# Editing a helical minibinder against an Hpt domain-containing protein

The target, an Hpt domain-containing protein from Azospirillaceae (possibly a single domain of it): MTAHPETENWQLEDTPVLDRGVLTAHMNDLGVDLVRQIAEKYLEDAPSSVAAVQAALEAQDLPLLQRLIHRLGGGAQTVGLAALSAQAKKAEHALRQGQSEEGLREATRLLARVNSDLKALEEFRAGLKG

The starting binder, 68 residues long: SEEEEEEIKKEIEELIVELLLLAAFGDDEEAFRFVLRVAQIFRSGKGNLRAAKKLLEKLLKEFFRRSQ

The two are predicted to dock like this:
Amino acid sequence: MTAHPETENWQLEDTPVLDRGVLTAHMNDLGVDLVRQIAEKYLEDAPSSVAAVQAALEAQDLPLLQRLIHRLGGGAQTVGLAALSAQAKKAEHALRQGQSEEGLREATRLLARVNSDLKALEEFRAGLKG
Amino acid sequence: SEEEEEEIKKEIEELIVELLLLAAFGDDEEAFRFVLRVAQIFRSGKGNLRAAKKLLEKLLKEFFRRSQ
């Protein structure tokens, strides 16, 4: 993966879309069936979560946007969507620091990638078979 | 019965999934690790299924109490 020009550092270049190490560790701890269910639940909730982030961004409701991005990113980290989690953390950090213009830019980048990243998780989940 | 046991197992799995995501949403690393440990015990087939379900339900109530 190559870093995007808008990225202030190289962290996104080093971050895969899907961190299989995280998922493998969870499968060792929980078994394939539970990991599949976790991914299913996240994917089931994701369209509503994304729509809420989009709406908060359009309304420029920065406190709500920050909370929704935090939630989306925390779930992404759990299901191994490392790049999505990193982008969410970047947007949240900017918003928390009062960097409103940067935060809105990073939230826009979050929304621009989210569907592609979710597709990668969906393909991984669909391929899970013990 | 086997049907009752299987339904309880499904309920436990749903609670684990819900609690892990809720803990992740709240950045509650301690809760996340605790639920992982309960899930590992459940997966091992050891322990009482009804006790595990009650423990997880108590954790869910406690999580919402602290989050509210």

The site was a mostly helical surface of the target. Leu30, Leu34 and Ile38 formed a hydrophobic strip, with His26, Asn28 and Asp29 at one end and Gln37, Lys41, Tyr42 and Asp45 toward the other. Another helical stretch supplied His70, Arg71, Gly74, Gly75 and Thr78.

The binder met this surface with Glu13, Val17, Leu21 and Phe25 on its first helix, Asp27 in a loop, and Phe32, Leu36, Gln40 and Arg43 on its second helix. Each variant was built on and compared with the incumbent, the best design up to that point. All structures and outcomes here were computed, and none was confirmed by experiment.

## Variant 1: p.Leu21Glu

Leu21, on the binder's first helix, lay against the target's Ile38, Lys41 and Thr78. Replacing it with glutamate was predicted to destabilize the complex severely, and no reliable binding pose emerged. A nearby lysine can make an acid look attractive, but much of lysine's side chain is hydrocarbon. The likely problem was the cost of stripping water from a carboxylate in a largely nonpolar spot.

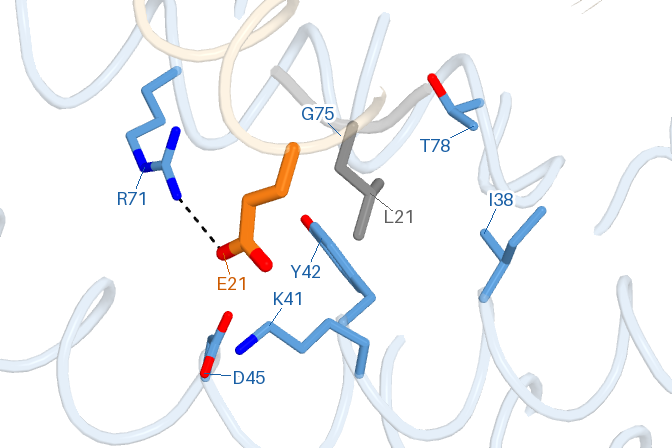
The p.Leu21Glu edit, with the old side chain in gray, the new one in orange, and target residues including Ile38, Lys41 and Thr78 in blue. In every panel, a dashed line is a polar contact in that particular model; a bond that most other predictions lack is treated as absent in the text.

## Variant 2: p.Leu21Glu and p.Asp27Gln

The same glutamate was paired with a neutral glutamine in place of the binder's loop residue Asp27, which touched target His70. This variant underperformed badly in silico and could not be placed on the target with confidence. The edit at position 21 had been enough to do that alone, so little could be learned about the glutamine except that it offered no rescue.

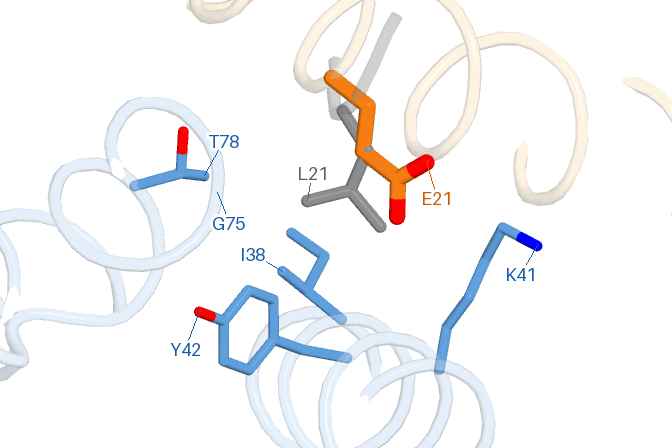
The p.Leu21Glu edit among target residues Ile38, Lys41, Tyr42, Gly75 and Thr78.

## Variant 3: p.Leu36Asn

On the binder's second helix, Leu36 rested on target Leu30. When it became asparagine, the modelled interface deteriorated sharply. The new side chain only grazed the target's Asp29 and Leu30. Asparagine resembles leucine in outline, but its polar amide probably made a poor cover for Leu30 while reaching too little distance to find good hydrogen-bond partners.

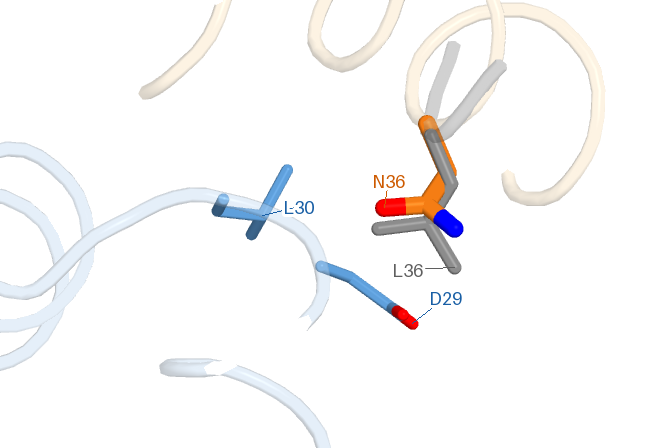
The p.Leu36Asn edit beside target Asp29 and Leu30.

## Variant 4: p.Val17Ile

Binder Val17, on the first helix, sat among the target's Gln37, Ile38 and Lys41. Isoleucine, just one carbon larger, was expected to hurt greatly. It kept all of valine's partners and added target Leu34, so the contacts did not explain the result. One possibility is that the space was already full and extra bulk disturbed the seating of the helix.

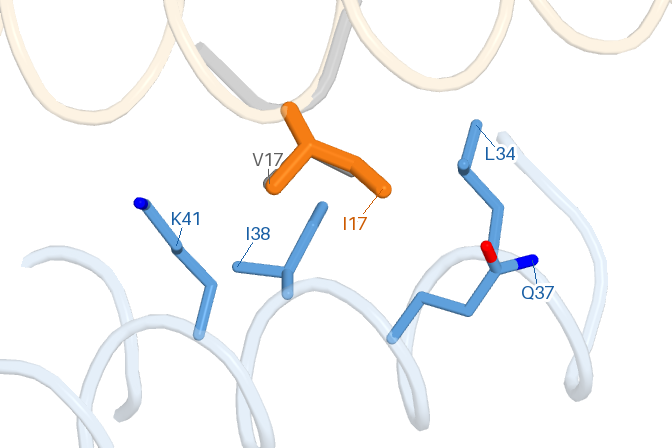
The p.Val17Ile edit with target Leu34, Gln37, Ile38 and Lys41.

## Variant 5: p.Leu21Gln and p.Asp27Tyr

Glutamine replaced the binder leucine that touched target Ile38, Lys41 and Thr78, and tyrosine replaced the loop aspartate beside target His70. Together they were predicted to destabilize the complex strongly.

Gln21 kept only Lys41, and binder Val17 lost target Gln37. Tyr27 spread across the target's His70, Gly74, Gln77 and Lys89 and hydrogen-bonded to the Gly74 backbone. The edits were not tested separately, but a plausible reading is that position 21 disfavored even an uncharged polar group, and that a wider loop contact could not compensate.

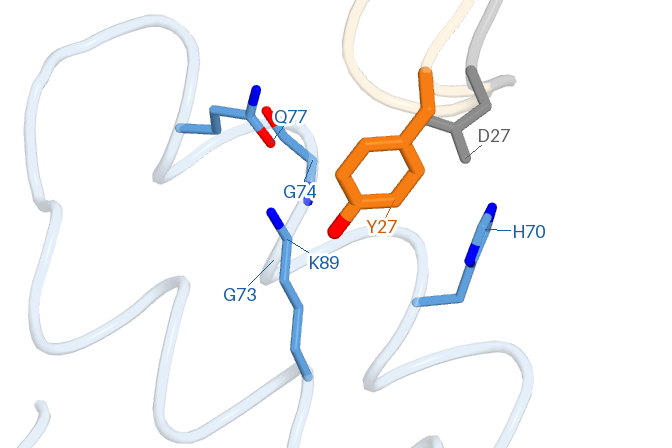
The p.Asp27Tyr edit near target His70, Gly74, Gln77 and Lys89.

## Variant 6: p.Glu13Arg

Glu13, on the binder's first helix, touched target Leu34 and hydrogen-bonded to target Gln37. With its charge reversed, the variant underperformed the incumbent in silico. Arginine stayed against Leu34 but lost the hydrogen bond. That loss may have contributed, as may the difficulty of accommodating a long, positive side chain there.

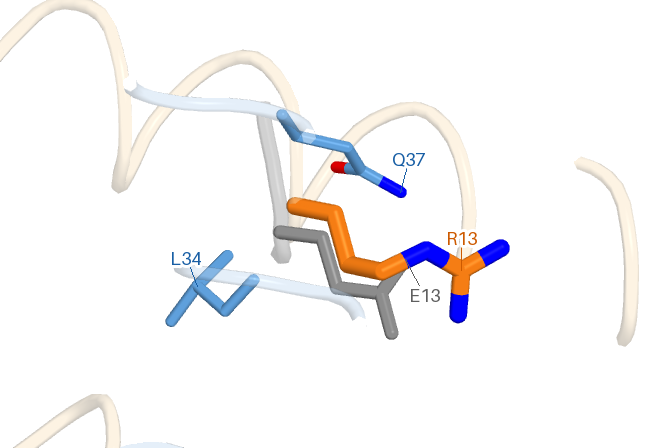
The p.Glu13Arg edit beside target Leu34 and Gln37.

## Variant 7: p.Leu20Phe and p.Arg43Tyr

This variant put an aromatic ring on each of the binder's interface helices. Leu20 had only brushed target Leu30 and Ile38, whereas Arg43 hydrogen-bonded to the backbone of target Asn28 and lay over Leu30 and Gly31. The modelled interface deteriorated drastically, leaving no trustworthy pose. Crowding at position 20 or loss of the arginine's backbone bond could each have been responsible.

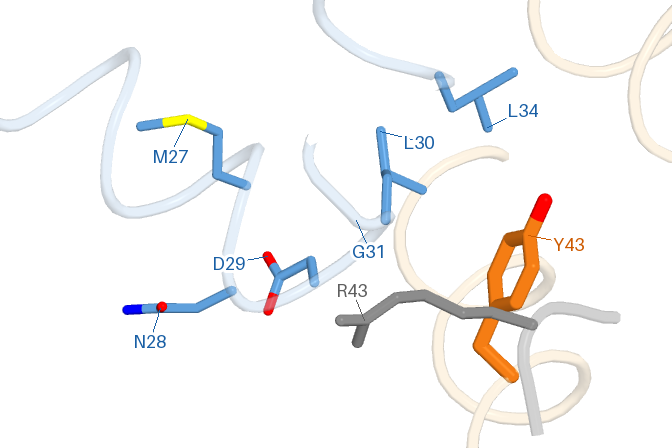
The p.Arg43Tyr edit with target residues including Asn28, Leu30 and Gly31.

## Variant 8: p.Val17Leu and p.Leu21Phe

Two hydrophobic binder residues were enlarged. Both had touched target Ile38 and Lys41, with Val17 also meeting Gln37 and Leu21 meeting Thr78. The pair was expected to hurt.

Leu17 retained valine's partners, and Phe21 added the target's Tyr42, Gly75 and Val79. On either side, however, binder Glu13 lost target Leu34 and binder Phe25 lost target Gly75. This suggested that bulk in the middle of the helix displaced its neighbors, although neither edit could be singled out.

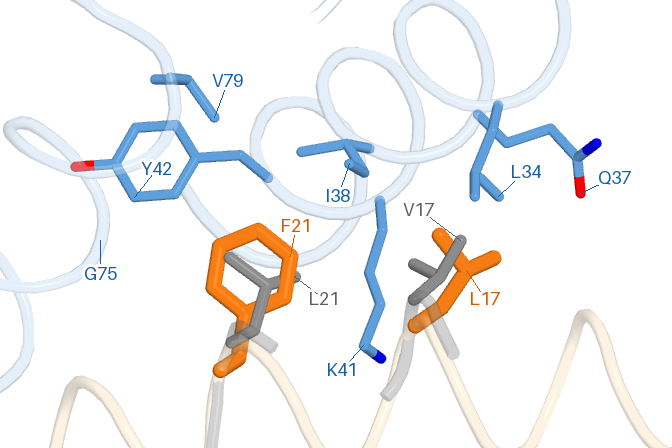
The p.Val17Leu and p.Leu21Phe edits facing target residues including Gln37, Ile38, Lys41, Tyr42 and Val79.

## Variant 9: p.Val17Leu and p.Phe25Leu

Leucine again replaced binder Val17, next to target Gln37, Ile38 and Lys41. Another leucine replaced binder Phe25, which lay against target Arg71 and Gly75 and made a backbone hydrogen bond to His70. The variant underperformed by a wide margin in silico, with no dependable pose. Glycine leaves a shallow hollow on a helix that a flat ring can cover, so losing the ring may have mattered, alongside any crowding at position 17.

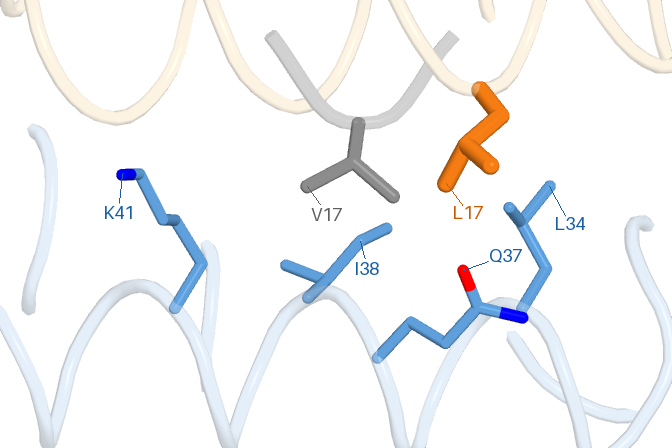
The p.Val17Leu edit with target Leu34, Gln37, Ile38 and Lys41.

## Variant 10: p.Ala24Leu

Ala24, near the end of the binder's first helix, made glancing contact with target Gly74 and Thr78. Leucine here was predicted to destabilize the complex greatly, and the binder's placement became uncertain. A light contact need not mean an empty pocket. The helices probably approached so closely that there was room for little more than a methyl group.

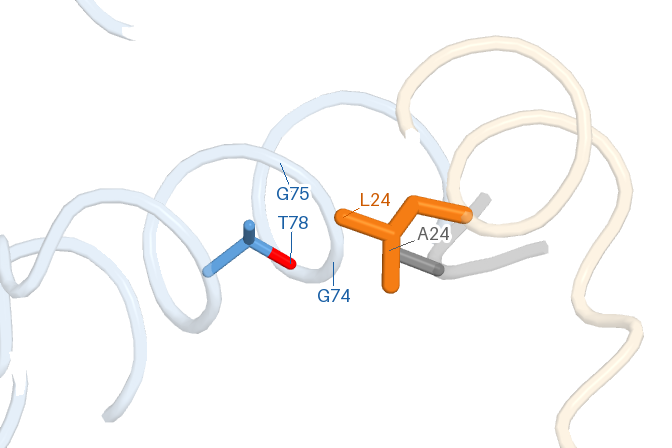
The p.Ala24Leu edit opposite target Gly74, Gly75 and Thr78.

## Variant 11: p.Asp27Met

The binder's loop aspartate, a neighbor of target His70, was now changed alone, to methionine. The modelled interface deteriorated. Met27 touched target His70 and Gly74, while binder Ala24 gained target Thr78 and binder Phe25 gained target Tyr42. These gains left the outcome unexplained. Aspartate may simply have suited a partly exposed loop better than a flexible nonpolar chain did.

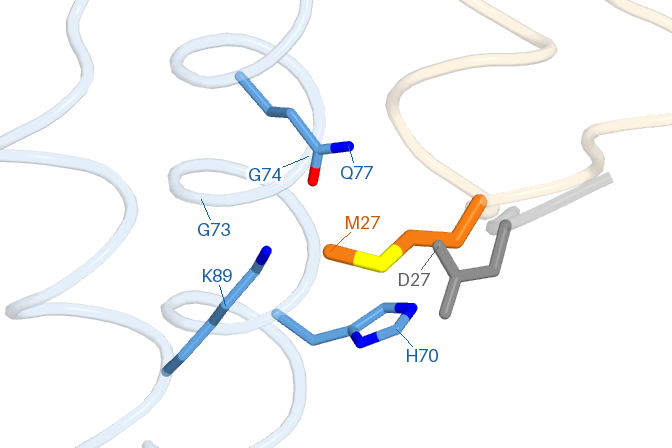
The p.Asp27Met edit near target His70, Gly74, Gln77 and Lys89.

## Variant 12: p.Leu22Glu and p.Gln40Lys

Leu22, on the binder's first helix, had no lasting contact with the target, and Gln40, on the second, touched and hydrogen-bonded to target Asp29. With glutamate and lysine in their places, the variant outperformed the starting design in silico and became the incumbent, carrying both edits forward.

Glu22 formed a salt bridge with target Arg71, and Lys40 formed one with Asp29. Binder Ala24 and Phe25 also settled against target Thr78 and Tyr42, respectively. Complementary charges probably suited these positions because, at the rim of an interface, they can pair while staying partly hydrated. Each edit's share remained unknown.

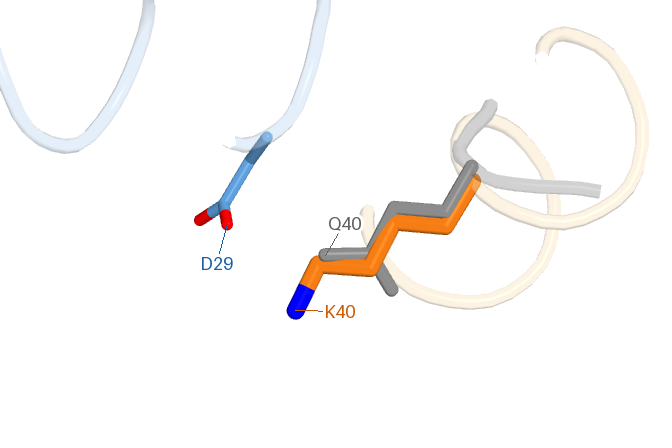
The p.Gln40Lys edit beside target Asp29.

## Variant 13: p.Leu36Tyr

Binder Leu36, whose partner was target Leu30, was this time changed to tyrosine. The modelled interface improved, and the edit joined the incumbent.

Tyr36 kept Leu30 and reached the target's His26 and Asp29, both lying against them and hydrogen-bonding to them. In exchange, binder Lys40 lost its salt bridge to Asp29, binder Ala24 lost target Thr78, and binder Arg43 lost a hydrogen bond to the Leu30 backbone. The comparison with asparagine was instructive: tyrosine apparently preserved the nonpolar cover while carrying a polar tip far enough to be useful.

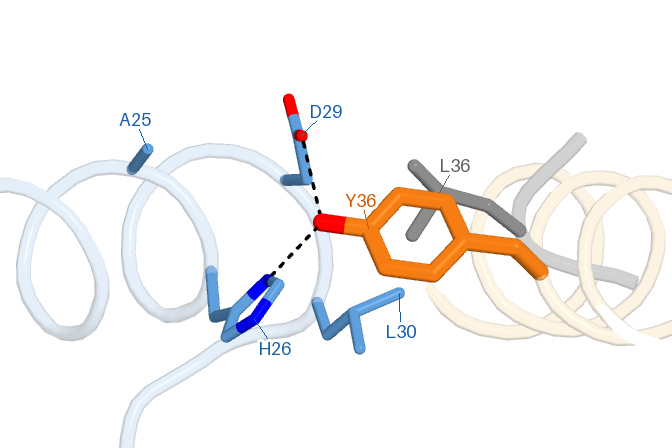
The p.Leu36Tyr edit with target Ala25, His26, Asp29 and Leu30.

## Variant 14: p.Phe25Leu and p.Ala39Glu

Binder Phe25 now touched target Tyr42, Arg71 and Gly75, while Ala39, on the binder's second helix, skimmed target Leu30 and Leu34. Changing them to leucine and glutamate was expected to hurt severely, and no convincing pose was found. Removing the ring had again accompanied a large loss, but placing a charge beside two leucines was also a plausible cause.

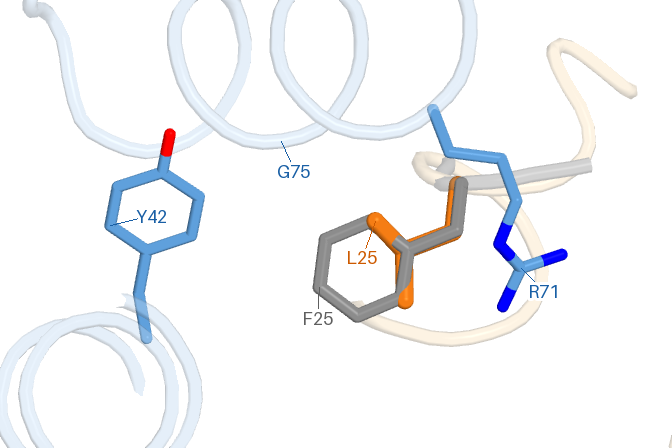
The p.Phe25Leu edit among target Tyr42, Arg71 and Gly75.

## Variant 15: p.Glu13Ala and p.Phe25Tyr

In the incumbent, Glu13 touched target Leu34 and hydrogen-bonded to Gln37, but also sat near the like charge of target Asp33. It was trimmed to alanine, while binder Phe25, against target Tyr42, Arg71 and Gly75, became tyrosine. The pair was predicted to stabilize the complex, and both edits were kept.

Tyr25 preserved the ring's contacts and added target Asp45, with a hydrogen bond. Ala13 scarcely reached Leu34 and Gln37. The gain could have come from the new bond, from relief of repulsion with Asp33, or from both. The bond to Gln37 was dispensable in this setting, so arginine's earlier result may have involved its size or charge too.

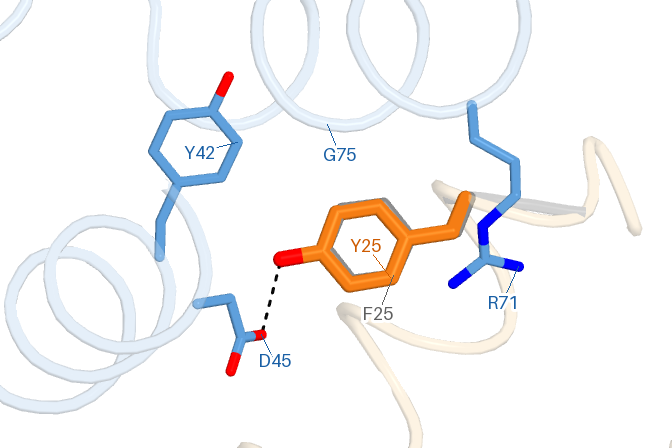
The p.Phe25Tyr edit with target Tyr42, Asp45, Arg71 and Gly75.

## Variant 16: p.Gly26Gln

Gly26, at the end of the binder's first helix, had no consistent target partner. Glutamine left the modelled interface essentially unchanged, and the incumbent was retained. The new side chain made only a passing contact with target Arg71 and probably faced mostly into solvent.

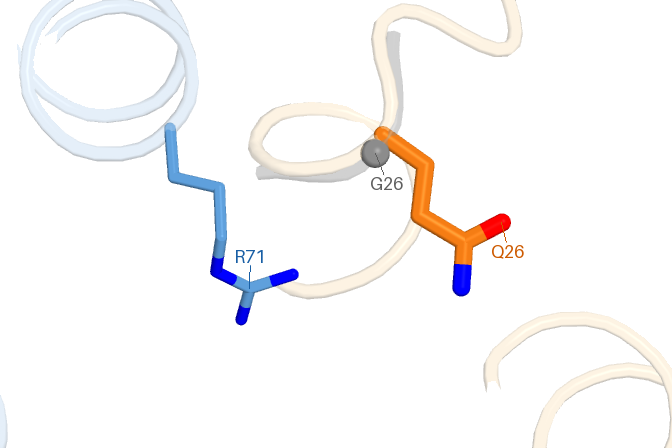
The p.Gly26Gln edit near target Arg71.

## The resulting design

The best design overall was variant 15: SEEEEEEIKKEIAELIVELLLEAAYGDDEEAFRFVYRVAKIFRSGKGNLRAAKKLLEKLLKEFFRRSQ

It carried p.Glu13Ala, p.Leu22Glu, p.Phe25Tyr, p.Leu36Tyr and p.Gln40Lys. It far outperformed the starting binder in silico, and its interface was predicted with confidence.

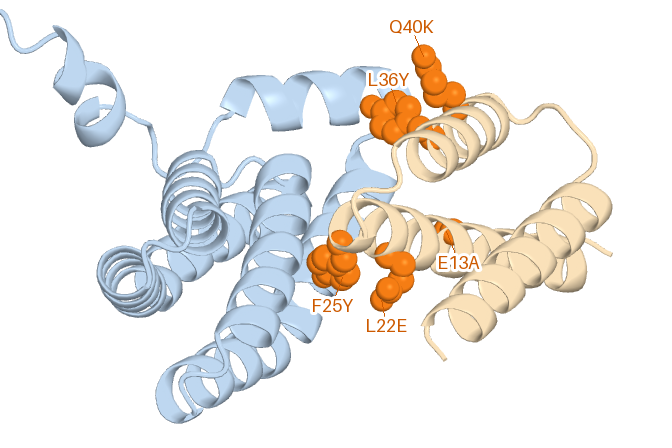
The whole final complex, with the target in pale blue, the binder in pale orange, and side chains that differ from the start as orange spheres.

## What this target wants from a binder

The predictions favored a closely fitted nonpolar center on the binder's first helix: valine at 17 and leucine at 21 against target Ile38 and Lys41, with a small alanine at 24. Binder Ile16 and Phe32 touched target Leu34 and Thr78, respectively, though neither was ever edited.

Around that center, they favored aromatic rings with polar tips. Binder Tyr25 covered target Tyr42, Arg71 and Gly75 while bonding to Asp45, and binder Tyr36 covered target Leu30 while bonding to His26 and Asp29. At the rim, the preferred binder set Glu22 against target Arg71, Asp27 against His70, Lys40 against Asp29 and Arg43 against the Asn28 backbone, with alanine at 13. Of the adopted edits, only p.Leu36Tyr was tested alone.

The predictions argued against polar residues at binder position 21, extra bulk at 17 or 24, a short amide at 36, arginine at 13 and methionine at 27. Paired edits also cautioned against removing the ring at 25. Touching more of the target was often not enough: the favored designs preserved the nonpolar fit and added matched polar partners around it.